# Shaping a helical minibinder against a DUF4145 protein

The target is a bacterial protein containing DUF4145, a domain of unknown function, and the sequence used here may be just one domain of it.

Target sequence: MKKPKNAPKVRLSGEKSSPQNRLRSELYRFAHERLDEASEQGMHFEVIALCDMLITDRVEAYCQYLLHNEDMQFETMSANLAIEALEVALKDSATDVKESGELKAMSKRLRDFANARNTCLHSFILVKNAAKDVSLAERIAFLEETAEEGYVLVREIDAFVRARINL

Its site is formed by two helical stretches and the loops beside them. The helices offer mostly hydrophobic side chains, including Leu66, Leu67, Leu81, Ala85 and Val88. The loop between them mixes greasy Met72 and Phe74 with polar Glu70, Gln73 and Glu75, while Asp92 lies just past the second stretch.

The starting binder has 79 residues, with two helices joined by a loop.

Starting sequence: GEEEKKEKIKAIREGLARSRLAEFFLKIQIEQYKYEIKNGSEEFTKEELKELLKKAQKLLERTQKRIKELEKLLKEVEA

Folding the sequences together gives this model.
Amino acid sequence: MKKPKNAPKVRLSGEKSSPQNRLRSELYRFAHERLDEASEQGMHFEVIALCDMLITDRVEAYCQYLLHNEDMQFETMSANLAIEALEVALKDSATDVKESGELKAMSKRLRDFANARNTCLHSFILVKNAAKDVSLAERIAFLEETAEEGYVLVREIDAFVRARINL
Amino acid sequence: GEEEKKEKIKAIREGLARSRLAEFFLKIQIEQYKYEIKNGSEEFTKEELKELLKKAQKLLERTQKRIKELEKLLKEVEA
Repeated sequence: MKKPKNAPKVRLSGEKSSPQNRLRSELYRFAHERLDEASEQGMHFEVIALCDMLITDRVEAYCQYLLHNEDMQFETMSANLAIEALEVALKDSATDVKESGELKAMSKRLRDFANARNTCLHSFILVKNAAKDVSLAERIAFLEETAEEGYVLVREIDAFVRARINL
Repeated sequence: GEEEKKEKIKAIREGLARSRLAEFFLKIQIEQYKYEIKNGSEEFTKEELKELLKKAQKLLERTQKRIKELEKLLKEVEA
């Protein structure tokens, strides 16, 4: 049997919990400081990478909060899996039609960002297939747009998570 | 009252969100344990993995039953 793709490490109740929550908070703050500096300096690749990291961290925190009463914990998951998990959780989370639309829009933006991030971080210099027809100027514009969207999304997901965890 | 009905629906939907997320991760976790039982693990012995797998499967069954119960309750409250 081959290893399942994108499998997270998930721990059941009674396993050792993930230690070092204090260290994780320090690292999270450090990453946000680096994000602000990178954004100010126009370092778009670094902005995208930091946004991906911070979004994933916030989604993991929300999932852990939801799972606390289900006798489950997990250590890590990929950004794509984190977004999928969030979509699963959000399916039933809206209290009214307006909130349902907002959560659906946020989920779509997060998925679009993850796809754009993959292009920017893994395919920027690719010149095969359809990518061969994308100019340098277009690639730079897309990189900048992706960084700007990521920067907004980091704050939006953080606000969403804060509103839900401390209710 | 109508406000009491809204609060019930909200509680049921929160329960569904938690339970569906648990089901999602339990399915993945079960596949991971099965893979590690066959291929080895850096953290757990084969016997520990078999215990964890059995526990995860039991939790998945309970979770799936709870989802069905909550879905039924939601339909009754909304009807």

All structures and binding outcomes here are computed predictions, not laboratory measurements. Each design mutates the current lead, initially this starting binder, and is compared with it.

## The first helix and the connecting loop

The first design, A17Q/E43K, is a better predicted binder than the start. In the binder's first helix, Ala17 only grazes the target. The longer Gln17 rests against target Leu66 and Ala89 and hydrogen-bonds to Tyr62 and the Ala89 backbone. In the binder's loop, Glu43 gives up salt bridges to target Lys9 and Arg11, and its replacement just brushes Lys3. Glutamine's added reach is a plausible source of the gain, though the mutations are not tested separately. Both are carried forward.

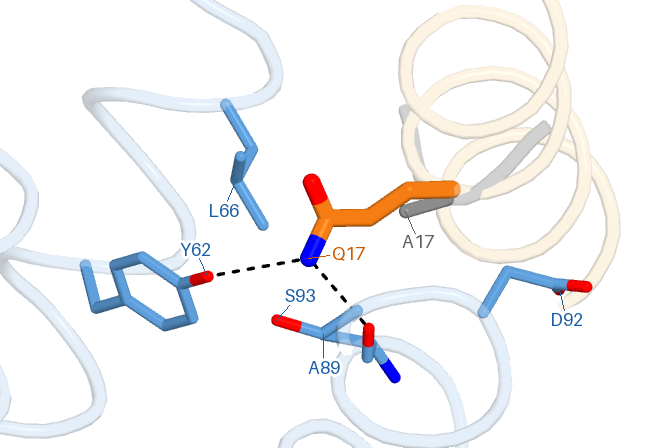
A17Q beside target Tyr62, Leu66, Ala89, Asp92 and Ser93, with the old side chain gray, the new one orange and the target's residues blue. Only one of the repeated predictions is pictured each time, with dashes for its possible hydrogen bonds; a bond that most other predictions lack is treated as absent in the text.

With R18Q/F24T/E36L, predicted binding is far weaker, and the binder has no reliable placement. In the lead, binder Arg18 leans on target Leu66, Phe24 covers Leu81, Glu84, Ala85 and Val88, and Glu36 makes no lasting contact. A small threonine probably cannot cover that patch as a ring does, but any of the three mutations could contribute.

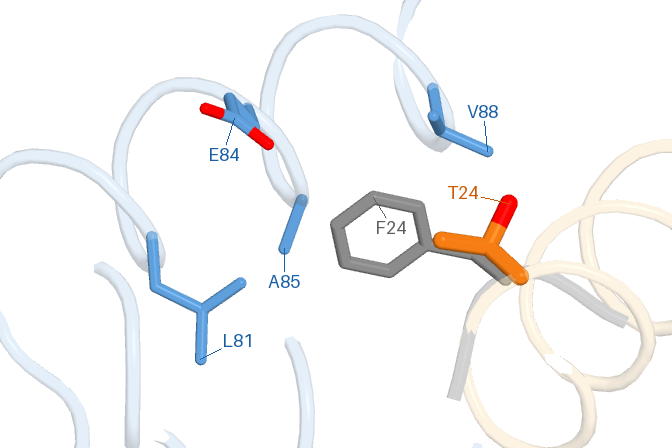
F24T laid onto the earlier design's pose, with target Leu81, Glu84, Ala85 and Val88.

F44Y/E61K scores about level with the current lead. Neither position, one in the binder's loop and one in its second helix, holds a contact with the target before or after. The added hydroxyl and reversed charge seem to have nothing to act on, and neither is kept.

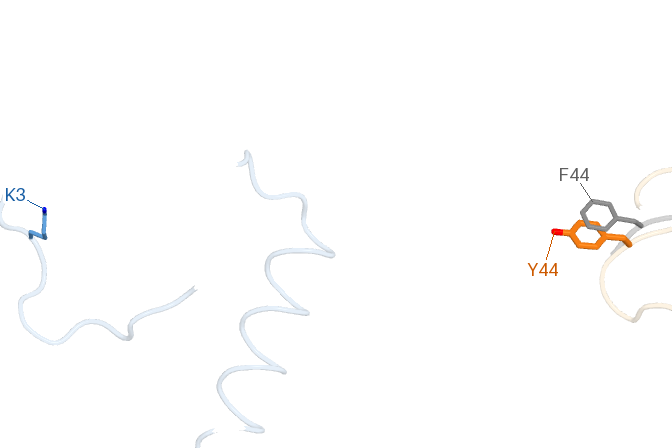
F44Y shown with target Lys3.

## Across the target's helices

L21Y/F24M is computed to be strongly unfavorable, leaving the binding pose uncertain. Binder Leu21 normally nestles among target Cys63, Leu66, Leu67 and Ala85, where tyrosine may be too bulky and polar. Methionine keeps position 24 hydrophobic but lacks the flat face that Phe24 lays against the target's helix. The two effects cannot be separated here.

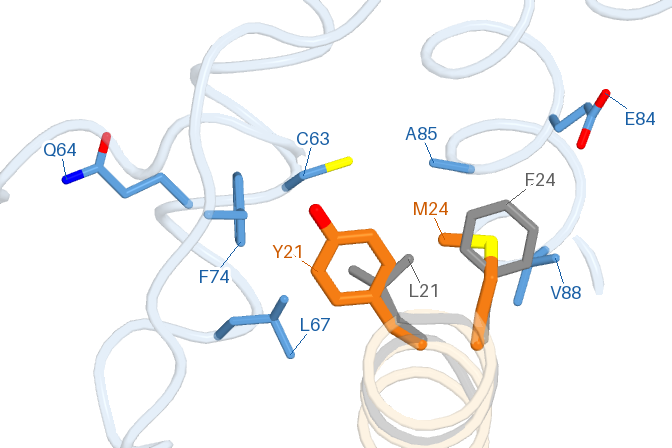
L21Y/F24M laid onto the earlier design's pose, with target Cys63, Gln64, Leu67, Phe74, Glu84, Ala85 and Val88.

Next, L16H/K43W scores far below the lead, again without a dependable pose. Binder Leu16 had rested against target Asp92, and Lys43 had only skimmed Lys3. Both give way to rings, but such modest contacts do not explain so large a drop.

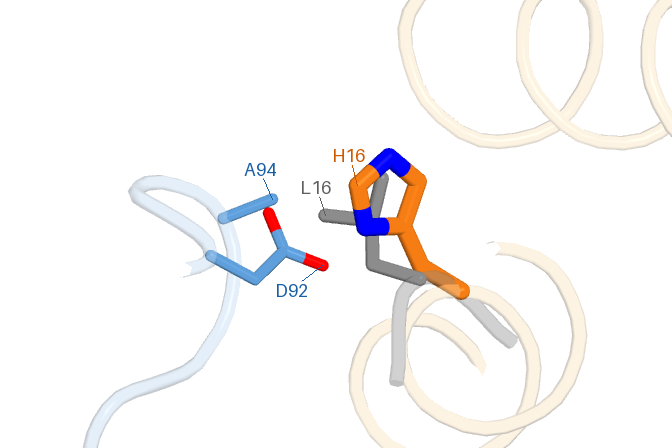
L16H near target Asp92 and Ala94.

R13N/L16M is a poorer predicted binder, and its position on the target is unresolved. In the lead, binder Arg13 lightly touches target Asp92 and Ala94, with Leu16 alongside. Asparagine removes a positive charge near the aspartate, and methionine swaps a branched side chain for a more flexible one. Both designs that replace Leu16 lose ground, so leucine may suit this edge, though each carries another mutation.

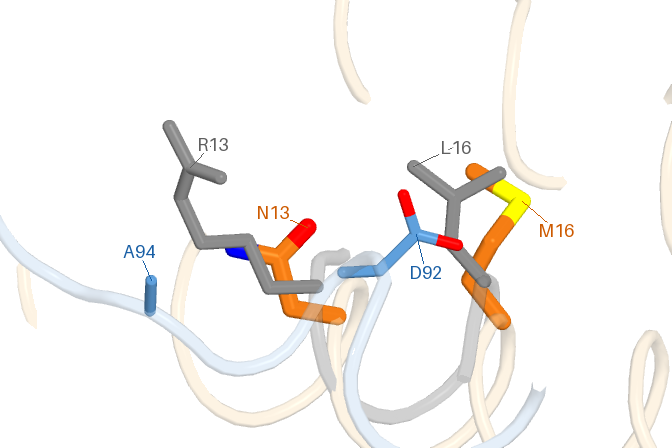
R13N/L16M near target Asp92 and Ala94.

Predicted binding falls sharply with R13L/F24Y, and no trustworthy pose emerges. Leucine takes away the charge of binder Arg13 near target Asp92. Tyrosine adds just a hydroxyl to binder Phe24, but that group may be awkward to accommodate by target Leu81, Ala85 and Val88. Position 24 has much more contact to lose, making it the likelier cause.

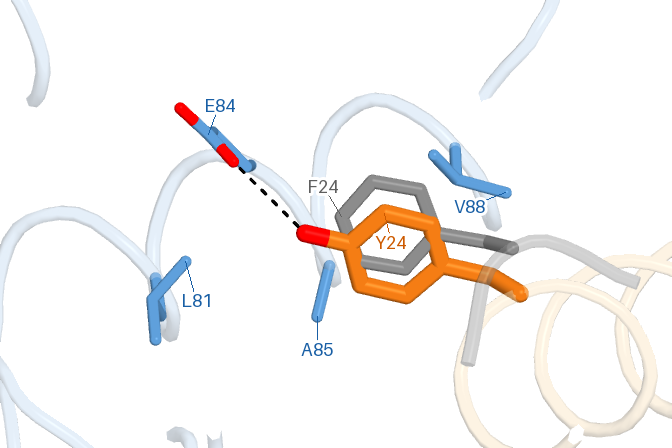
F24Y with target Leu81, Glu84, Ala85 and Val88.

## Along the target's Glu70 to Met77 loop

E7K/A22K scores above the current lead. Binder position 7 stays clear of the target with either charge. Ala22 hardly reaches target Leu67 and Met72, whereas Lys22 lies along Glu70 and Met72, forms a salt bridge with Glu70 and hydrogen-bonds to its backbone. Lysine suits such a spot, with a hydrocarbon stem for the methionine and a charged tip for the glutamate. That probably accounts for the gain, and both mutations are kept.

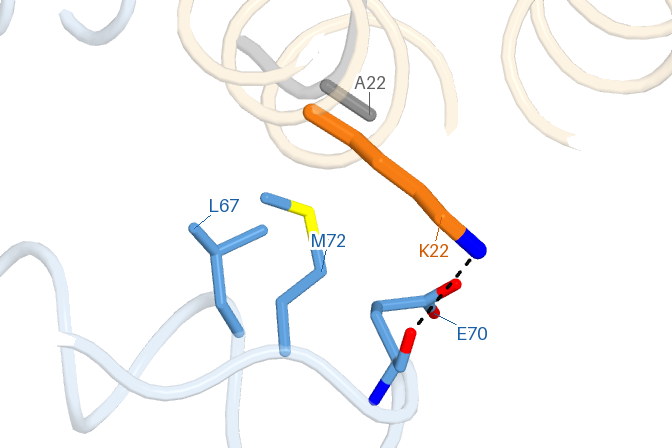
A22K with target Leu67, Glu70 and Met72.

I28N/F44Y/L59D is computed to be favorable, and the binder shifts on the target. Binder Ile28 had sat against target Leu81, which Asn28 only brushes. Tyr44 now just reaches target Glu75, while Asp59 loses the faint touch Leu59 had with Leu12. Binder Arg13 also loses a hydrogen bond to the target's Ala94 backbone.

These contacts do not explain the improvement. F44Y made no evident difference alongside E61K, so the other mutations or the shifted pose may matter more. All three join the lead.

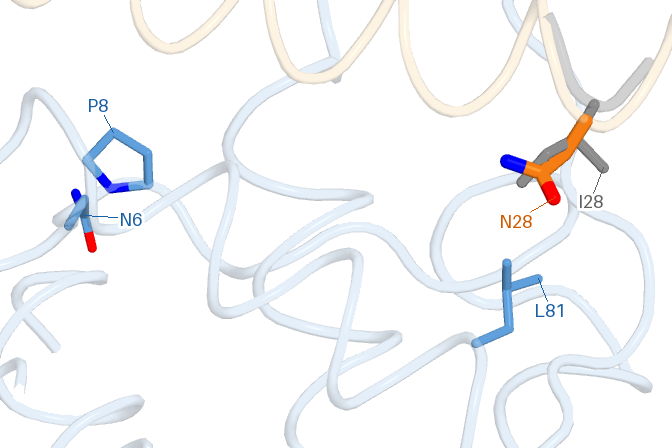
I28N with target Asn6, Pro8 and Leu81.

L21H/K22Q is a much poorer predicted binder, with no convincing docked arrangement. Histidine puts a polar ring where binder Leu21 fits among target Cys63, Leu66, Leu67, Ala85 and Ala89. Glutamine cannot reproduce the salt bridge from Lys22 to target Glu70. Either could be costly, and the tyrosine and histidine designs together suggest that position 21 prefers an aliphatic side chain.

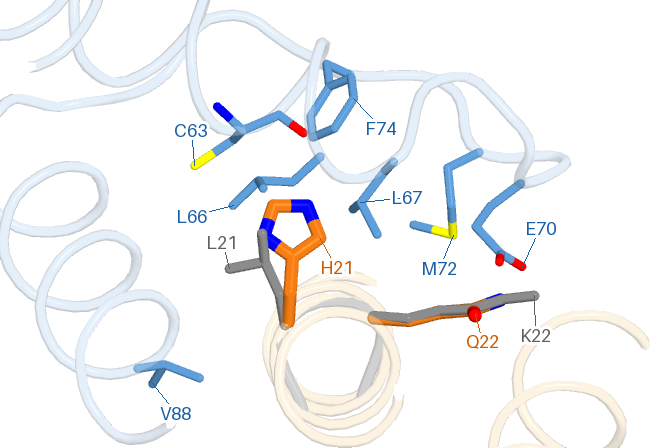
L21H/K22Q laid onto the earlier design's pose, with target Cys63, Leu66, Leu67, Glu70, Met72, Phe74 and Val88.

Q29N on its own makes predicted binding stronger. Binder residue 29 hydrogen-bonds to the backbone of target Gln73 both before and after, but asparagine does so with one less methylene. Nearby, binder Phe25 gains contact with target Met72, Asn28 settles against Leu81, and Tyr33 forms a hydrogen bond to Glu75. The shorter link may let the helix sit more snugly against the loop. Asn29 is carried forward.

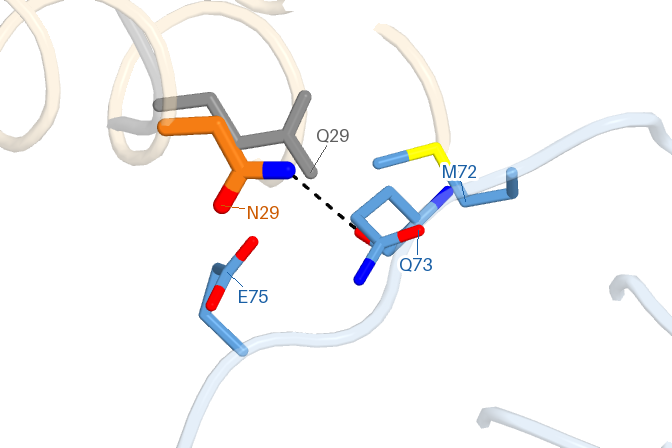
Q29N with target Met72, Gln73 and Glu75.

## Where the target's helices meet its loop

F24Y/L26F scores well below the lead, a large drop despite similar contacts. Binder Tyr24 keeps the partners of Phe24 and adds a hydrogen bond to target Glu84, while Phe26 touches Met72 as Leu26 did. Binder Leu16 and Arg20 gain contact with target Asp92 and Lys91, respectively. More centrally, binder Leu21 loses target Ala89, and Phe25 loses Cys63 and Ala85. The larger side chains may be easing the helix out of its hydrophobic seat.

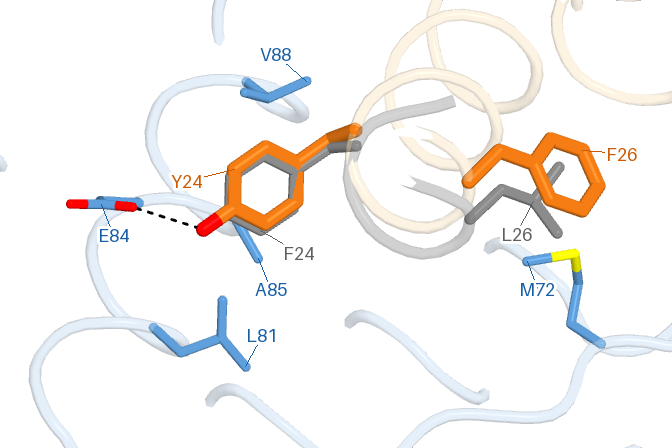
F24Y/L26F with target Met72, Leu81, Glu84, Ala85 and Val88.

F25L/Y35F is a better predicted binder than the current lead. Binder Leu25 keeps target Met72, Phe74 and Met77 but gives up the contacts Phe25 made with Cys63, Leu67 and Ala85. Position 35 is away from the target before and after. Elsewhere, binder Leu52 in the second helix comes against target Gln73, and Leu21 loses Ala89.

Leucine may simply fit the loop's hydrophobic side chains more comfortably, although Y35F could help within the binder. Both are kept. Since this design and the previous one shed some of the same contacts, those losses alone explain neither result.

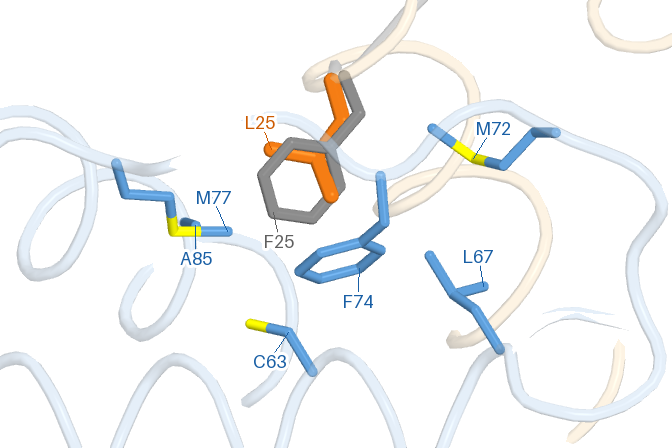
F25L with target Cys63, Leu67, Met72, Phe74, Met77 and Ala85.

## Around target Glu75, Glu84 and Asp92

The single mutation Y33E is computed to be highly unfavorable. Binder Tyr33 lies against target Glu75 and hydrogen-bonds to it, while Glu33 makes no lasting contact. Glutamate offers neither a ring nor a hydrogen-bond donor, and it probably repels Glu75. The disruption spreads: binder Tyr44 no longer rests on Glu75, and Leu52 parts from target Gln73.

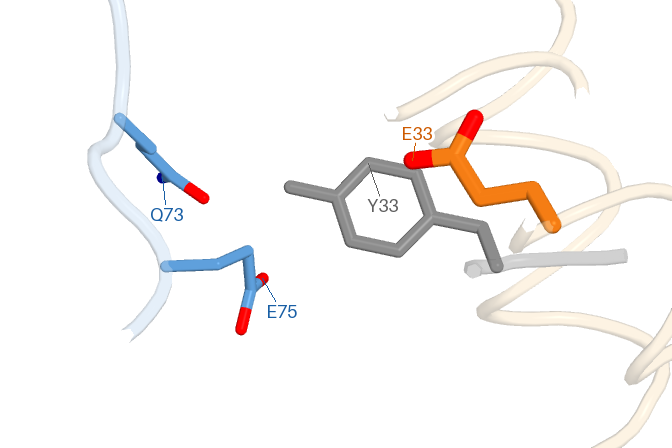
Y33E with target Gln73 and Glu75.

With F24K alone, predicted binding is much weaker. Binder Lys24 forms a salt bridge with target Glu84 and still touches Leu81 and Val88, and binder Leu25 gains contact with Leu81. However, the contact Phe24 made with Ala85 disappears. This isolates position 24: a thin, charged chain is apparently no substitute for a broad nonpolar ring, even with an opposite charge close by.

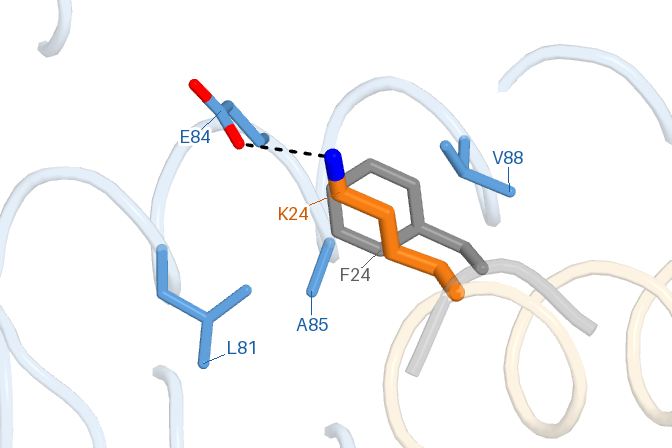
F24K with target Leu81, Glu84, Ala85 and Val88.

F24Y/N28I/Y44N also scores far below the lead. Binder Tyr24 again hydrogen-bonds to target Glu84, and Ile28 touches Leu81 as Asn28 did. Tyr44, which in this lead hydrogen-bonds to target Gln73 and Glu75, becomes a short asparagine that holds neither.

Binder Arg13 regains its bond to the target's Ala94 backbone, but the grip on the loop loosens. Binder Lys22 leaves target Met72, and Asn29 and Tyr33 lose their hydrogen bonds to Gln73 and Glu75. That loss may be central, although every design containing Tyr24 has fared poorly.

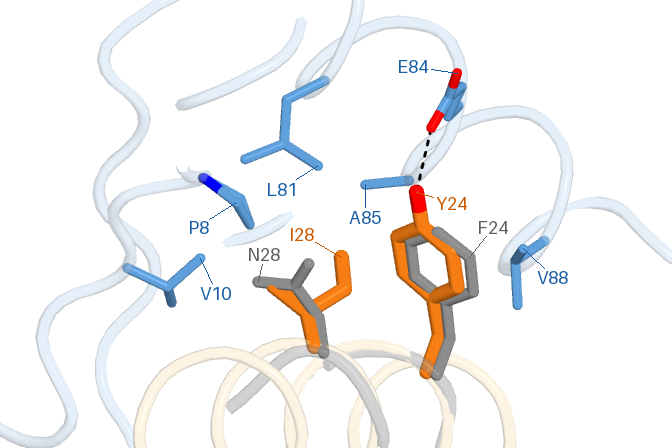
F24Y/N28I with the old binder laid onto the new pose, showing target Pro8, Val10, Leu81, Glu84, Ala85 and Val88.

R13Y leaves predicted binding essentially unchanged and is not kept. Arginine and tyrosine both merely graze target Asp92, so this binder position appears to contribute little. That hints that the earlier losses with R13N and R13L owed more to their companion mutations.

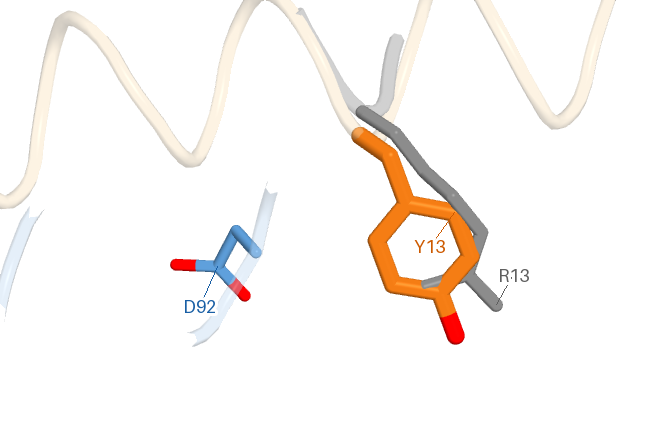
R13Y beside target Asp92.

## What the target wants from a binder

The best design is the lead reached with F25L/Y35F. It carries E7K/A17Q/A22K/F25L/I28N/Q29N/Y35F/E43K/F44Y/L59D, is a far better predicted binder than the start, and has a confidently modelled interface.

Final sequence: GEEEKKKKIKAIREGLQRSRLKEFLLKNNIEQYKFEIKNGSEKYTKEELKELLKKAQKDLERTQKRIKELEKLLKEVEA

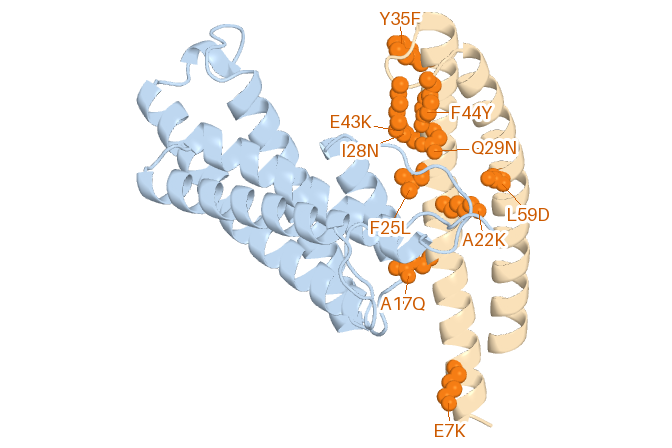
The whole final complex, with the target pale blue, the binder pale orange and the side chains that differ from the start as orange spheres.

The predictions favor a hydrophobic center on the binder's first helix. Leu21 fits among target Cys63, Leu66, Leu67 and Ala85, Phe24 covers the patch from Leu81 to Val88, and Leu25 meets Met72, Phe74 and Met77. Every design replacing Phe24 or Leu21 scores far lower, though only F24K tests one of them alone.

Around that center, they favor polar side chains with the right reach. Binder Gln17 hydrogen-bonds to the target's Ala89 backbone, Arg20 pairs with Asp92, Lys22 pairs with Glu70, and the short Asn29 holds the Gln73 backbone. Target Glu75 is best met by donors and positive charge, supplied here by binder Tyr33, Tyr44 and Lys43.

The predictions argue against polar rings at binder position 21, an acid at 33, and trading Phe24 for a hydrogen bond or salt bridge to target Glu84. They favor keeping the nonpolar center intact and adding polar contacts around its rim.